The target is a NIPSNAP family protein from Pseudomonas, or possibly one domain of it.

Target sequence: MITCHVRYAIDPYQLPAFESYSRQWIGVVTRMGGQHHGYFLPAEGANNIAYCLFSFANLAEYERYRKESELDEECIRLVAEATQQRFILSYERTFLRPVLD

The binder is a 121-residue nanobody, numbered sequentially rather than by an antibody scheme.

Starting sequence: QVQLQESGGGLVQAGGSLRLSCAASGRISDKYNLGWYRQAPGKERELVATISTLDKAYYADSVRGRFTIARDNAKNTVYLQMNSLNPEDTAVYYCNAVRWDGGPAGIENYWGQGTQVTVSS

Predicted complex (target, then binder):
Amino acid sequence: MITCHVRYAIDPYQLPAFESYSRQWIGVVTRMGGQHHGYFLPAEGANNIAYCLFSFANLAEYERYRKESELDEECIRLVAEATQQRFILSYERTFLRPVLD
Amino acid sequence: QVQLQESGGGLVQAGGSLRLSCAASGRISDKYNLGWYRQAPGKERELVATISTLDKAYYADSVRGRFTIARDNAKNTVYLQMNSLNPEDTAVYYCNAVRWDGGPAGIENYWGQGTQVTVSS
Repeated sequence: MITCHVRYAIDPYQLPAFESYSRQWIGVVTRMGGQHHGYFLPAEGANNIAYCLFSFANLAEYERYRKESELDEECIRLVAEATQQRFILSYERTFLRPVLD
Repeated sequence: QVQLQESGGGLVQAGGSLRLSCAASGRISDKYNLGWYRQAPGKERELVATISTLDKAYYADSVRGRFTIARDNAKNTVYLQMNSLNPEDTAVYYCNAVRWDGGPAGIENYWGQGTQVTVSS
């Protein structure tokens, strides 16, 4: 299993938009064969840093999901929303080996 | 880095047609989802059309059936063919290139400077 970790720098004035976007992606990743571990939005400390974690069986399955999402109308709409509103300022994506037990 | 330049805007009579072009400064055709957005005075910028790296086109309801997005990989250019124009299509049209890393991950996001389209009644 491979886990995708994303650290976001978010526009702090657009956190509600990011939260709505994030909720929809949980459903998308799940229906496309991934396991979503959740989004983690600011609570204390920095007001503009968020994280998410989701997993696939391997990188080949992640790549399949990525290509299929480019054809999916819900994914296209979500990407257009993020593109237009610019609530994600920057991100760092890392693939990690999970240790869960 | 990617630079985008729109052209082909102008004044057109209602019912007429225009073709917008957007030239990119780098090879973007198979890395980036390409798109057109527009912003009318006093309104928010809105999606018009996108085309994915796999040539899947998506249109806003207000333009579906009238507008066509296409890309020419050899010329590193994206086009918007706009037919049956009406005054409500009057706006500044912006070209966009976005590399999307799948799921909730972030994006590389580039915008052009815009081209004015004015549709007179």

The site spans a helical stretch of the target, from Lys67 to Gln84, and continues through a loop into a strand, Leu89 to Arg93. Every structure and every gain, loss or tie described here is a computed estimate, not a measurement. Each binder mutant is compared with the working design, the best so far, and replaces it only if it does better.

## Mutant 1

What effect do Tyr58Met and Ala105Phe have on affinity for the target?

Result: Predicted affinity decreases. Met58 in CDR2 keeps the tyrosine's contact with target Ile76, while Phe105 in CDR3 rests against target Cys4, Val6, Tyr8 and Arg93, engaging more than alanine does. However, binder Leu54 leaves target Leu71, and binder Asn109 loses its hydrogen bond to target Thr83. These losses may outweigh the gains.

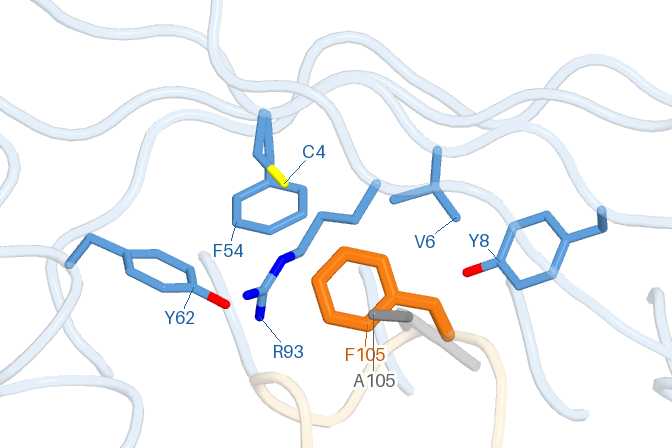
Ala105Phe near target Cys4, Val6, Tyr8 and Arg93, with the old side chain gray, the new one orange and target residues blue. The close-ups each come from a single predicted structure, whose polar contacts are dashed; the description keeps to bonds found in a majority of the models.

## Mutant 2

Would Ala105Gly with Asn109Thr hurt the binder's grip?

Result: No, predicted binding holds steady. Position 105 only grazes the target either way. Thr109 gives up the hydrogen bond to target Thr83, perhaps offset by new ones from binder Thr53 and Trp100 to target Glu70 and Ser69, respectively.

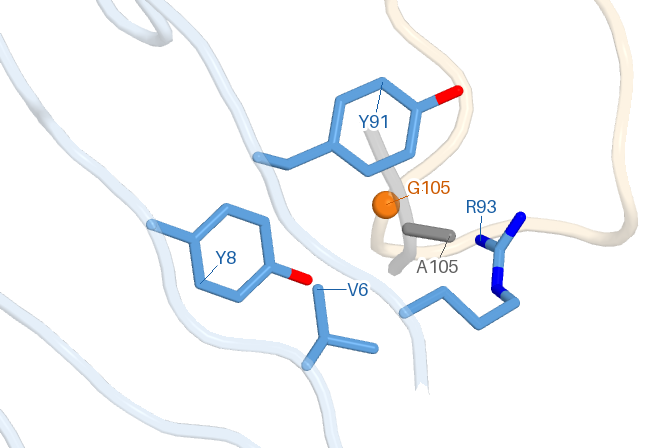
Ala105Gly near target Val6, Tyr8, Tyr91 and Arg93.

## Mutant 3

Is complex formation favoured or disfavoured by Asp101Asn?

Result: Neither, as modelled. The neutral amide in CDR3 loses the salt bridge to target Arg93 but preserves hydrogen bonds to target Tyr62, Tyr91 and Arg93, suggesting that the charge is dispensable.

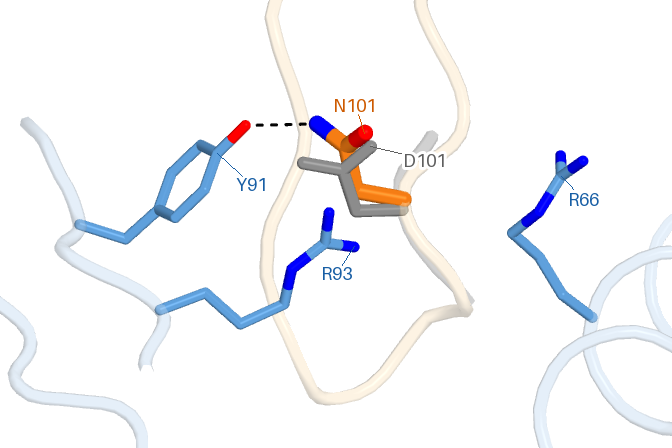
Asp101Asn with target Arg66, Tyr91 and Arg93.

## Mutant 4

Do Gly102His and Asn109Arg make the binder stick better?

Result: No, predicted binding is worse. His102 meets target Tyr91, where glycine offers little contact. Arg109 lies against target Thr83 but lacks asparagine's hydrogen bond. Mutant 2 tolerates losing that bond, so its loss is an incomplete explanation.

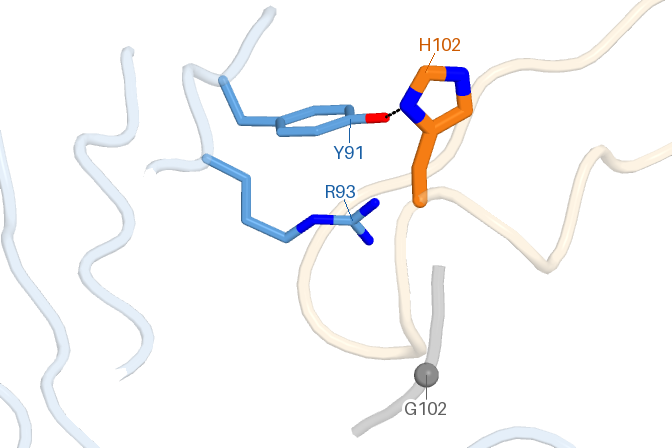
Gly102His near target Tyr91 and Arg93, with the old binder overlaid on the new pose.

## Mutant 5

How does Ile107Phe affect affinity?

Result: No discernible effect is predicted. Isoleucine at this CDR3 position skims target Ala82, Thr83 and Tyr91. The larger ring settles against Ala82, apparently too small a gain to matter.

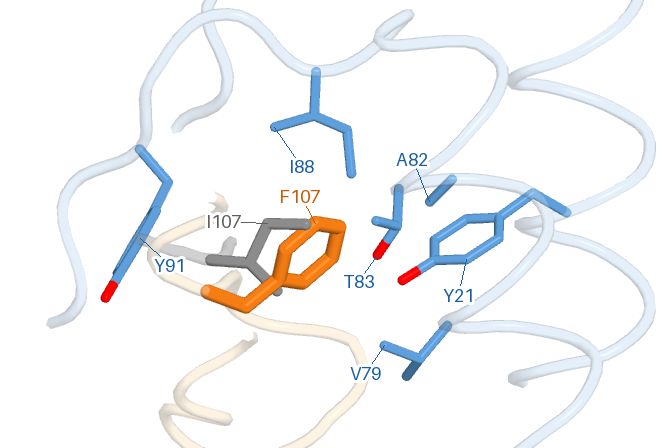
Ile107Phe among target Ala82, Thr83, Ile88 and Tyr91.

## Mutant 6

Would Asn33Tyr weaken the binder's hold?

Result: No, it is predicted to improve it, and Tyr33 enters the working design. Asparagine in CDR1 hardly reaches target Glu70, whereas tyrosine spans target Glu70 and Val79. In CDR2, Ser52 gains a hydrogen bond to the Glu70 backbone, and Leu54 adds contacts with target Lys67 and Glu70. Better coverage of the helices seems to outweigh binder Trp100 leaving target Ser69, Glu70 and Cys75.

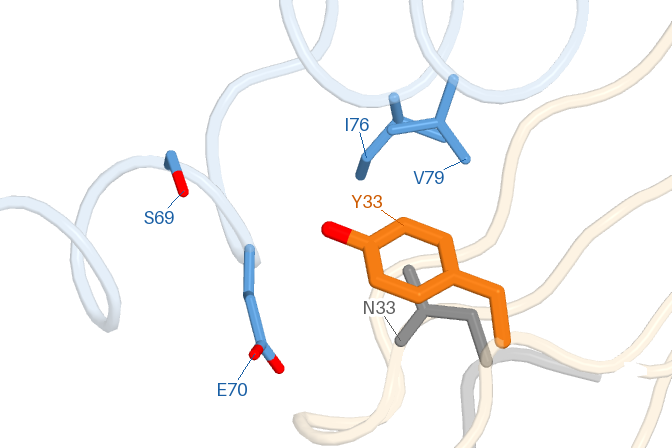
Asn33Tyr with target Ser69, Glu70, Ile76 and Val79.

## Mutant 7

Do Tyr58Glu and Ile107Leu favour or disfavour the complex?

Result: They strongly disfavour it in the prediction, and no reliable pose emerges. Beforehand, Tyr58 covers target Ile76 and Arg77, and Ile107 touches target Ile88. Replacing a ring with a carboxylate beside nonpolar Ile76 is plausibly costly, but neither mutation is tested alone.

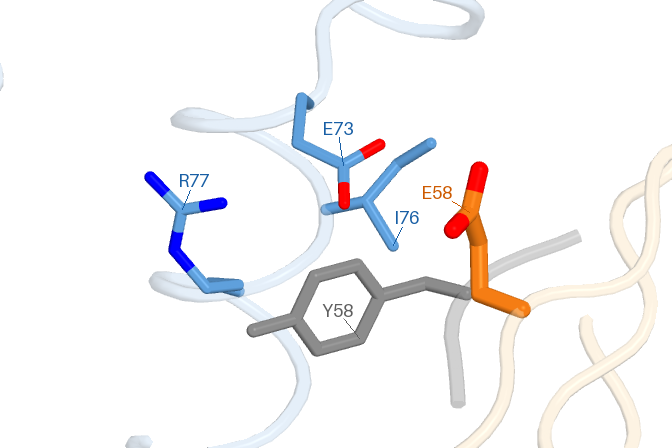
Tyr58Glu with target Glu73, Ile76 and Arg77.

## Mutant 8

In your view, does Ser52Asn improve binding?

Result: No, computed binding worsens. Serine fits against target Glu70 and Ile76 and hydrogen-bonds to the Glu70 backbone; asparagine makes only glancing contact. Binder Tyr33 and Leu54 also lose contacts, suggesting that there is little room for a longer side chain.

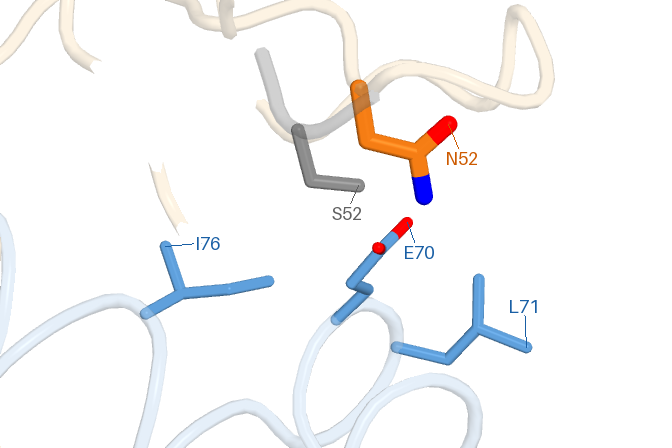
Ser52Asn beside target Glu70, Leu71 and Ile76.

## Mutant 9

What does Asp101Gly do to affinity?

Result: Predicted affinity increases, and Gly101 is carried forward. Glycine retains the backbone hydrogen bond to target Arg93 but drops those to target Tyr62 and Tyr91. Meanwhile, binder Tyr33 gains a hydrogen bond to target Glu70, and binder Ile107 meets Tyr91. A more flexible loop may let these other residues settle.

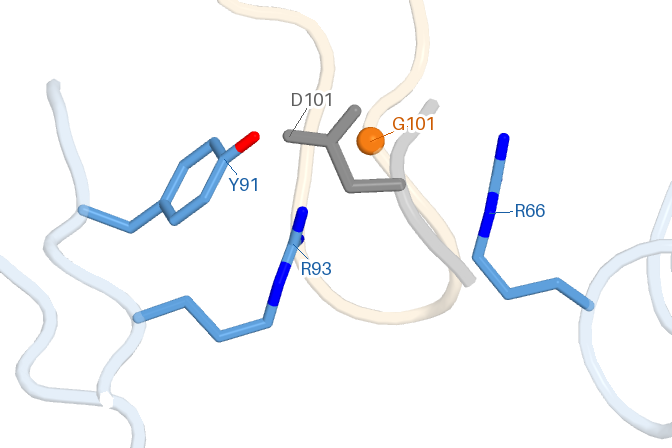
Asp101Gly with target Arg66, Tyr91 and Arg93.

## Mutant 10

Would Gly102Pro with Ala105Arg loosen the binder's grip?

Result: No, predicted binding improves greatly, and both join the working design. Unlike glycine, Pro102 sits against target Tyr91. Binder Gly103 now forms a backbone-to-backbone hydrogen bond with that residue, and binder Trp100 reaches target Ile88. Arg105, like the alanine it replaces, has little contact. Proline may shape CDR3 to suit the strand, though the credit cannot be divided between the mutations.

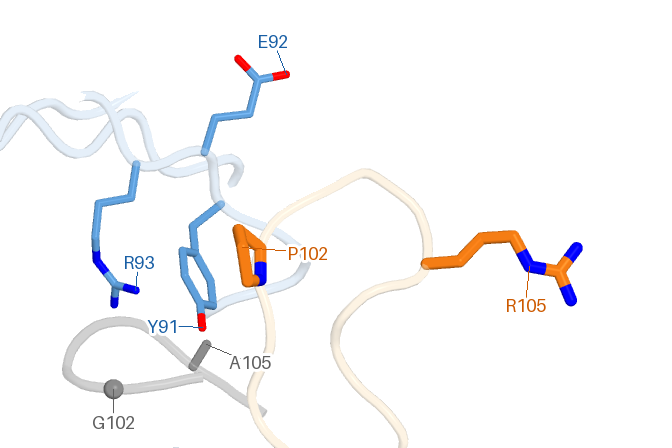
Gly102Pro and Ala105Arg with target Tyr91, Glu92 and Arg93, the old binder overlaid on the new pose.

## Mutant 11

Is association favoured or disfavoured by Ser52Lys with Asn109Ser?

Result: Strongly disfavoured, as modelled. Lys52 gains a salt bridge to target Glu70, but hydrogen bonds to that residue from binder Ser52, Tyr33 and the Thr53 backbone disappear. Ser109 also lacks the bond to target Thr83. The charge pair seems a poor substitute for this network.

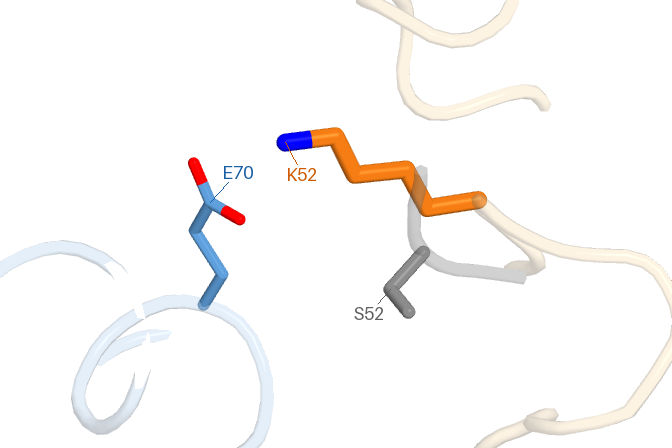
Ser52Lys beside target Glu70, with the old binder overlaid on the new pose.

## Mutant 12

Does Pro104Leu help the binder stick?

Result: No, predicted binding is weaker. Both residues merely brush the strand around target Ser90, but with leucine, binder Pro102 loses contact with target Tyr91. Pro104 may matter by restraining the shape of CDR3.

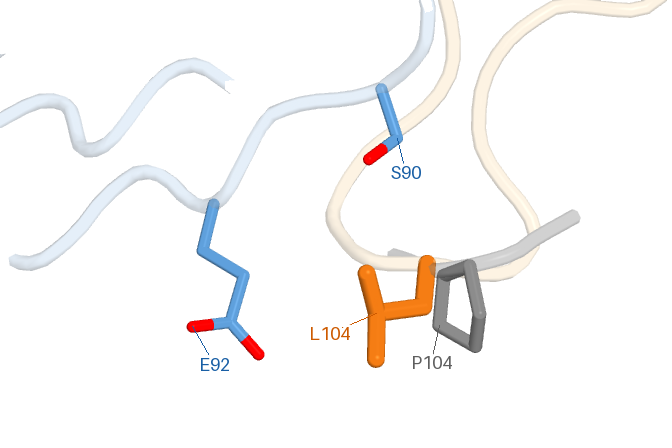
Pro104Leu near target Ser90 and Glu92.

## Mutant 13

How does affinity respond to Lys56Val with Tyr58Lys?

Result: Predicted affinity falls sharply, leaving no trustworthy pose to inspect. In the working design, these CDR2 residues together cover target Leu71, Glu73, Ile76 and Arg77. Shortening one and removing the other's ring may uncover that helical surface.

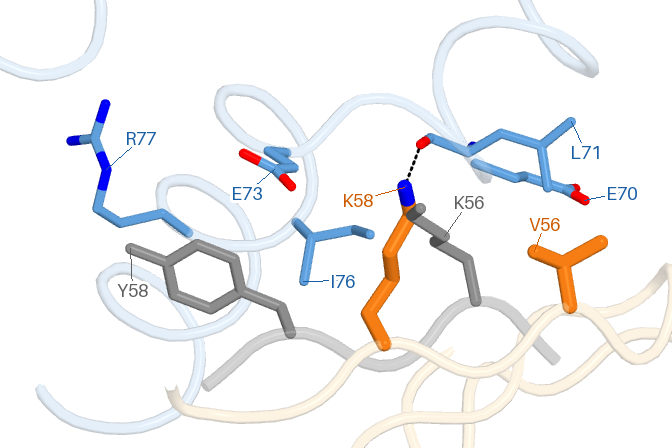
Lys56Val and Tyr58Lys with target Leu71, Glu73, Ile76 and Arg77.

## Mutant 14

Would Tyr33Val with Gly101Ser hurt binding?

Result: Yes, it is expected to weaken greatly. Valine keeps none of tyrosine's contacts with target Glu70, Ile76 and Val79, and Ser101 loses the backbone hydrogen bond that glycine now makes to target Tyr91. Given mutant 6, the missing ring is a likely contributor.

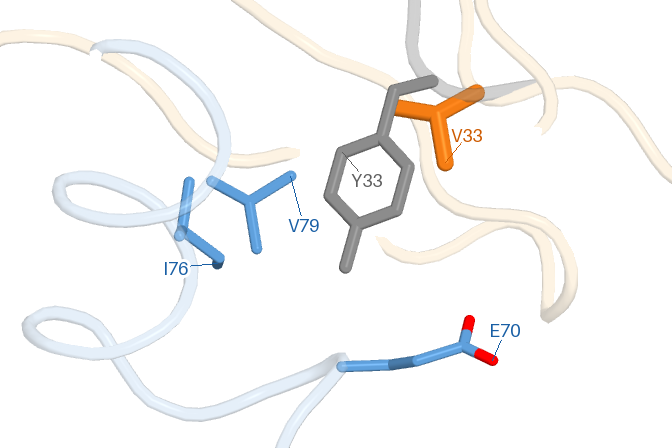
Tyr33Val with target Glu70, Ile76 and Val79.

## Mutant 15

Does the reversion Gly101Asp favour or disfavour complex formation?

Result: Neither is predicted, so Gly101 stays. Both residues hydrogen-bond to target Tyr91 through their backbone. Glycine's earlier advantage apparently depends on the surrounding loop, which has since changed.

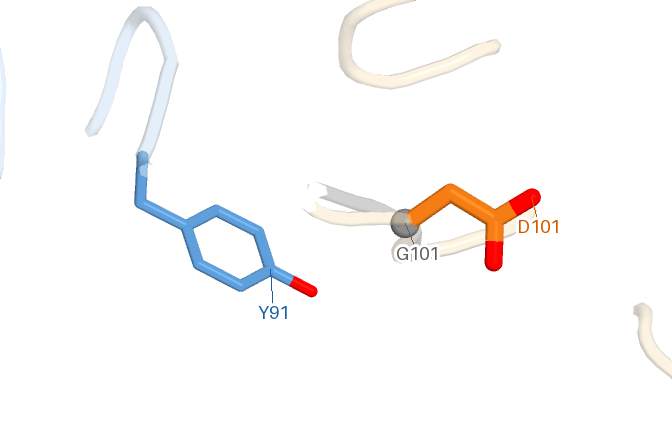
Gly101Asp beside target Tyr91.

## Mutant 16

Would you expect Trp100Tyr to make the binder stick better?

Result: No, modelled binding is worse. Tryptophan lies across target Val79, Ala82 and Ile88. Tyrosine adds hydrogen bonds but leaves the latter two, while binder Pro102 and Gly103 lose their hold on target Tyr91. The broader indole probably suits this nonpolar patch better.

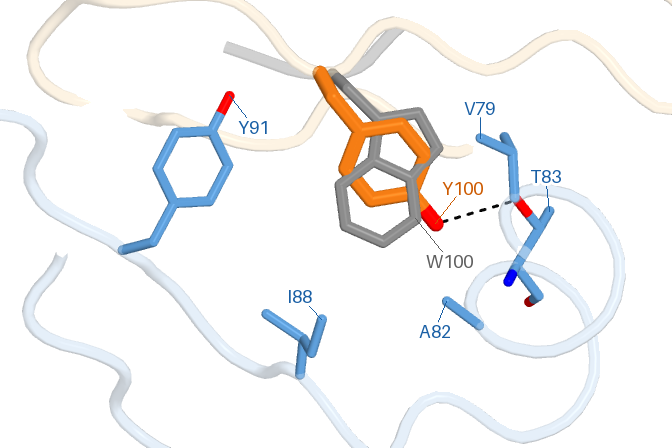
Trp100Tyr among target Val79, Ala82, Thr83, Ile88 and Tyr91.

## Mutant 17

What is the effect of Leu54Val on affinity?

Result: Computed affinity drops steeply. The shorter valine still touches target Glu70 and Leu71 but misses target Lys67. Binder Tyr33 and the Thr53 backbone also lose hydrogen bonds to Glu70, so leucine's reach may help seat these residues.

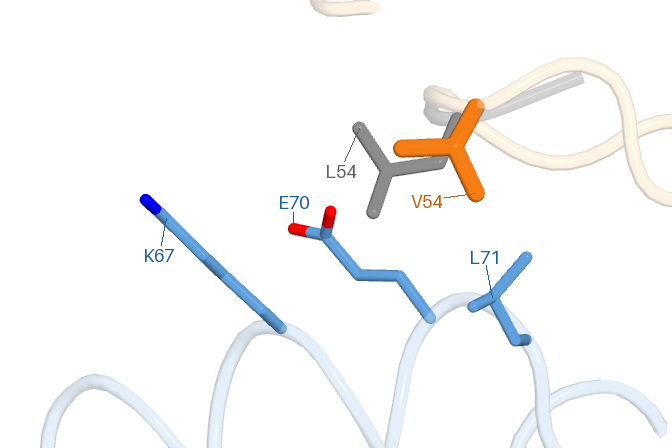
Leu54Val with target Lys67, Glu70 and Leu71.

## Mutant 18

Would Gly103Arg hurt the binder's grip?

Result: No, binding is expected to hold steady. The backbone hydrogen bond to target Tyr91 survives, and arginine adds contact with target Ser90 and a salt bridge to target Glu92. Repulsion from nearby target Arg7 may cancel the benefit.

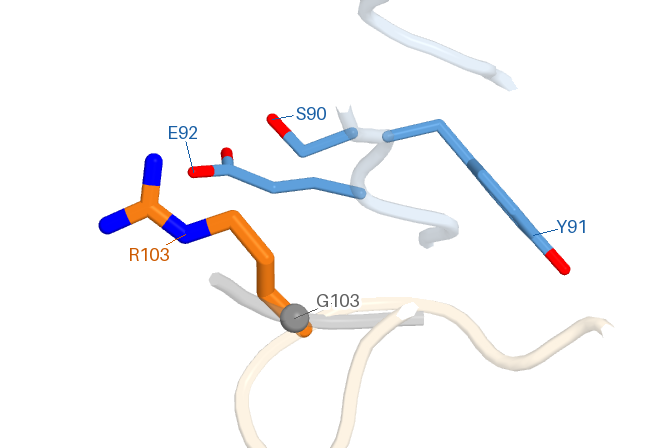
Gly103Arg beside target Ser90, Tyr91 and Glu92.

## What the target wants

The best design is mutant 10, carrying Asn33Tyr, Asp101Gly, Gly102Pro and Ala105Arg. It has a confidently modelled interface and is predicted to bind far better than the starting nanobody.

Final sequence: QVQLQESGGGLVQAGGSLRLSCAASGRISDKYYLGWYRQAPGKERELVATISTLDKAYYADSVRGRFTIARDNAKNTVYLQMNSLNPEDTAVYYCNAVRWGPGPRGIENYWGQGTQVTVSS

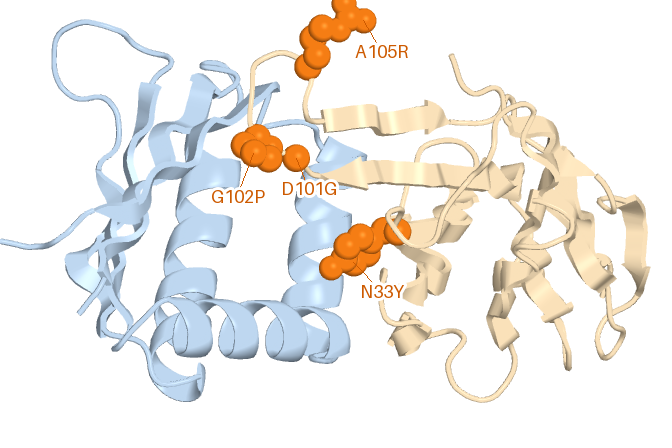
The final complex, with the target pale blue, the binder pale orange and side chains that differ from the start as orange spheres.

On the helices, the predictions favour a close fit around target Glu70: an aromatic, hydrogen-bonding Tyr33, a small Ser52, a polar Thr53 and a nonpolar Leu54 with enough reach. Binder Lys56 and Tyr58 cover target Ile76, although they are tested only in double mutants. Framework residues Tyr37, Arg45, Leu47 and Trp111 extend the interface over target Ala80, Thr83 and Gln84.

Toward the strand, the predictions favour a broad Trp100 on the nonpolar patch and a CDR3, with Pro102 and Pro104, that presents its backbone to target Tyr91. Binder positions 101 and 103 tolerate the tested replacements that preserve their backbone hydrogen bonds.

The predictions argue against enlarging binder position 52, shrinking 33, 54 or 100, or replacing Pro104 with leucine. They also discourage buying a salt bridge or extra hydrogen bonds at the cost of the surrounding fit.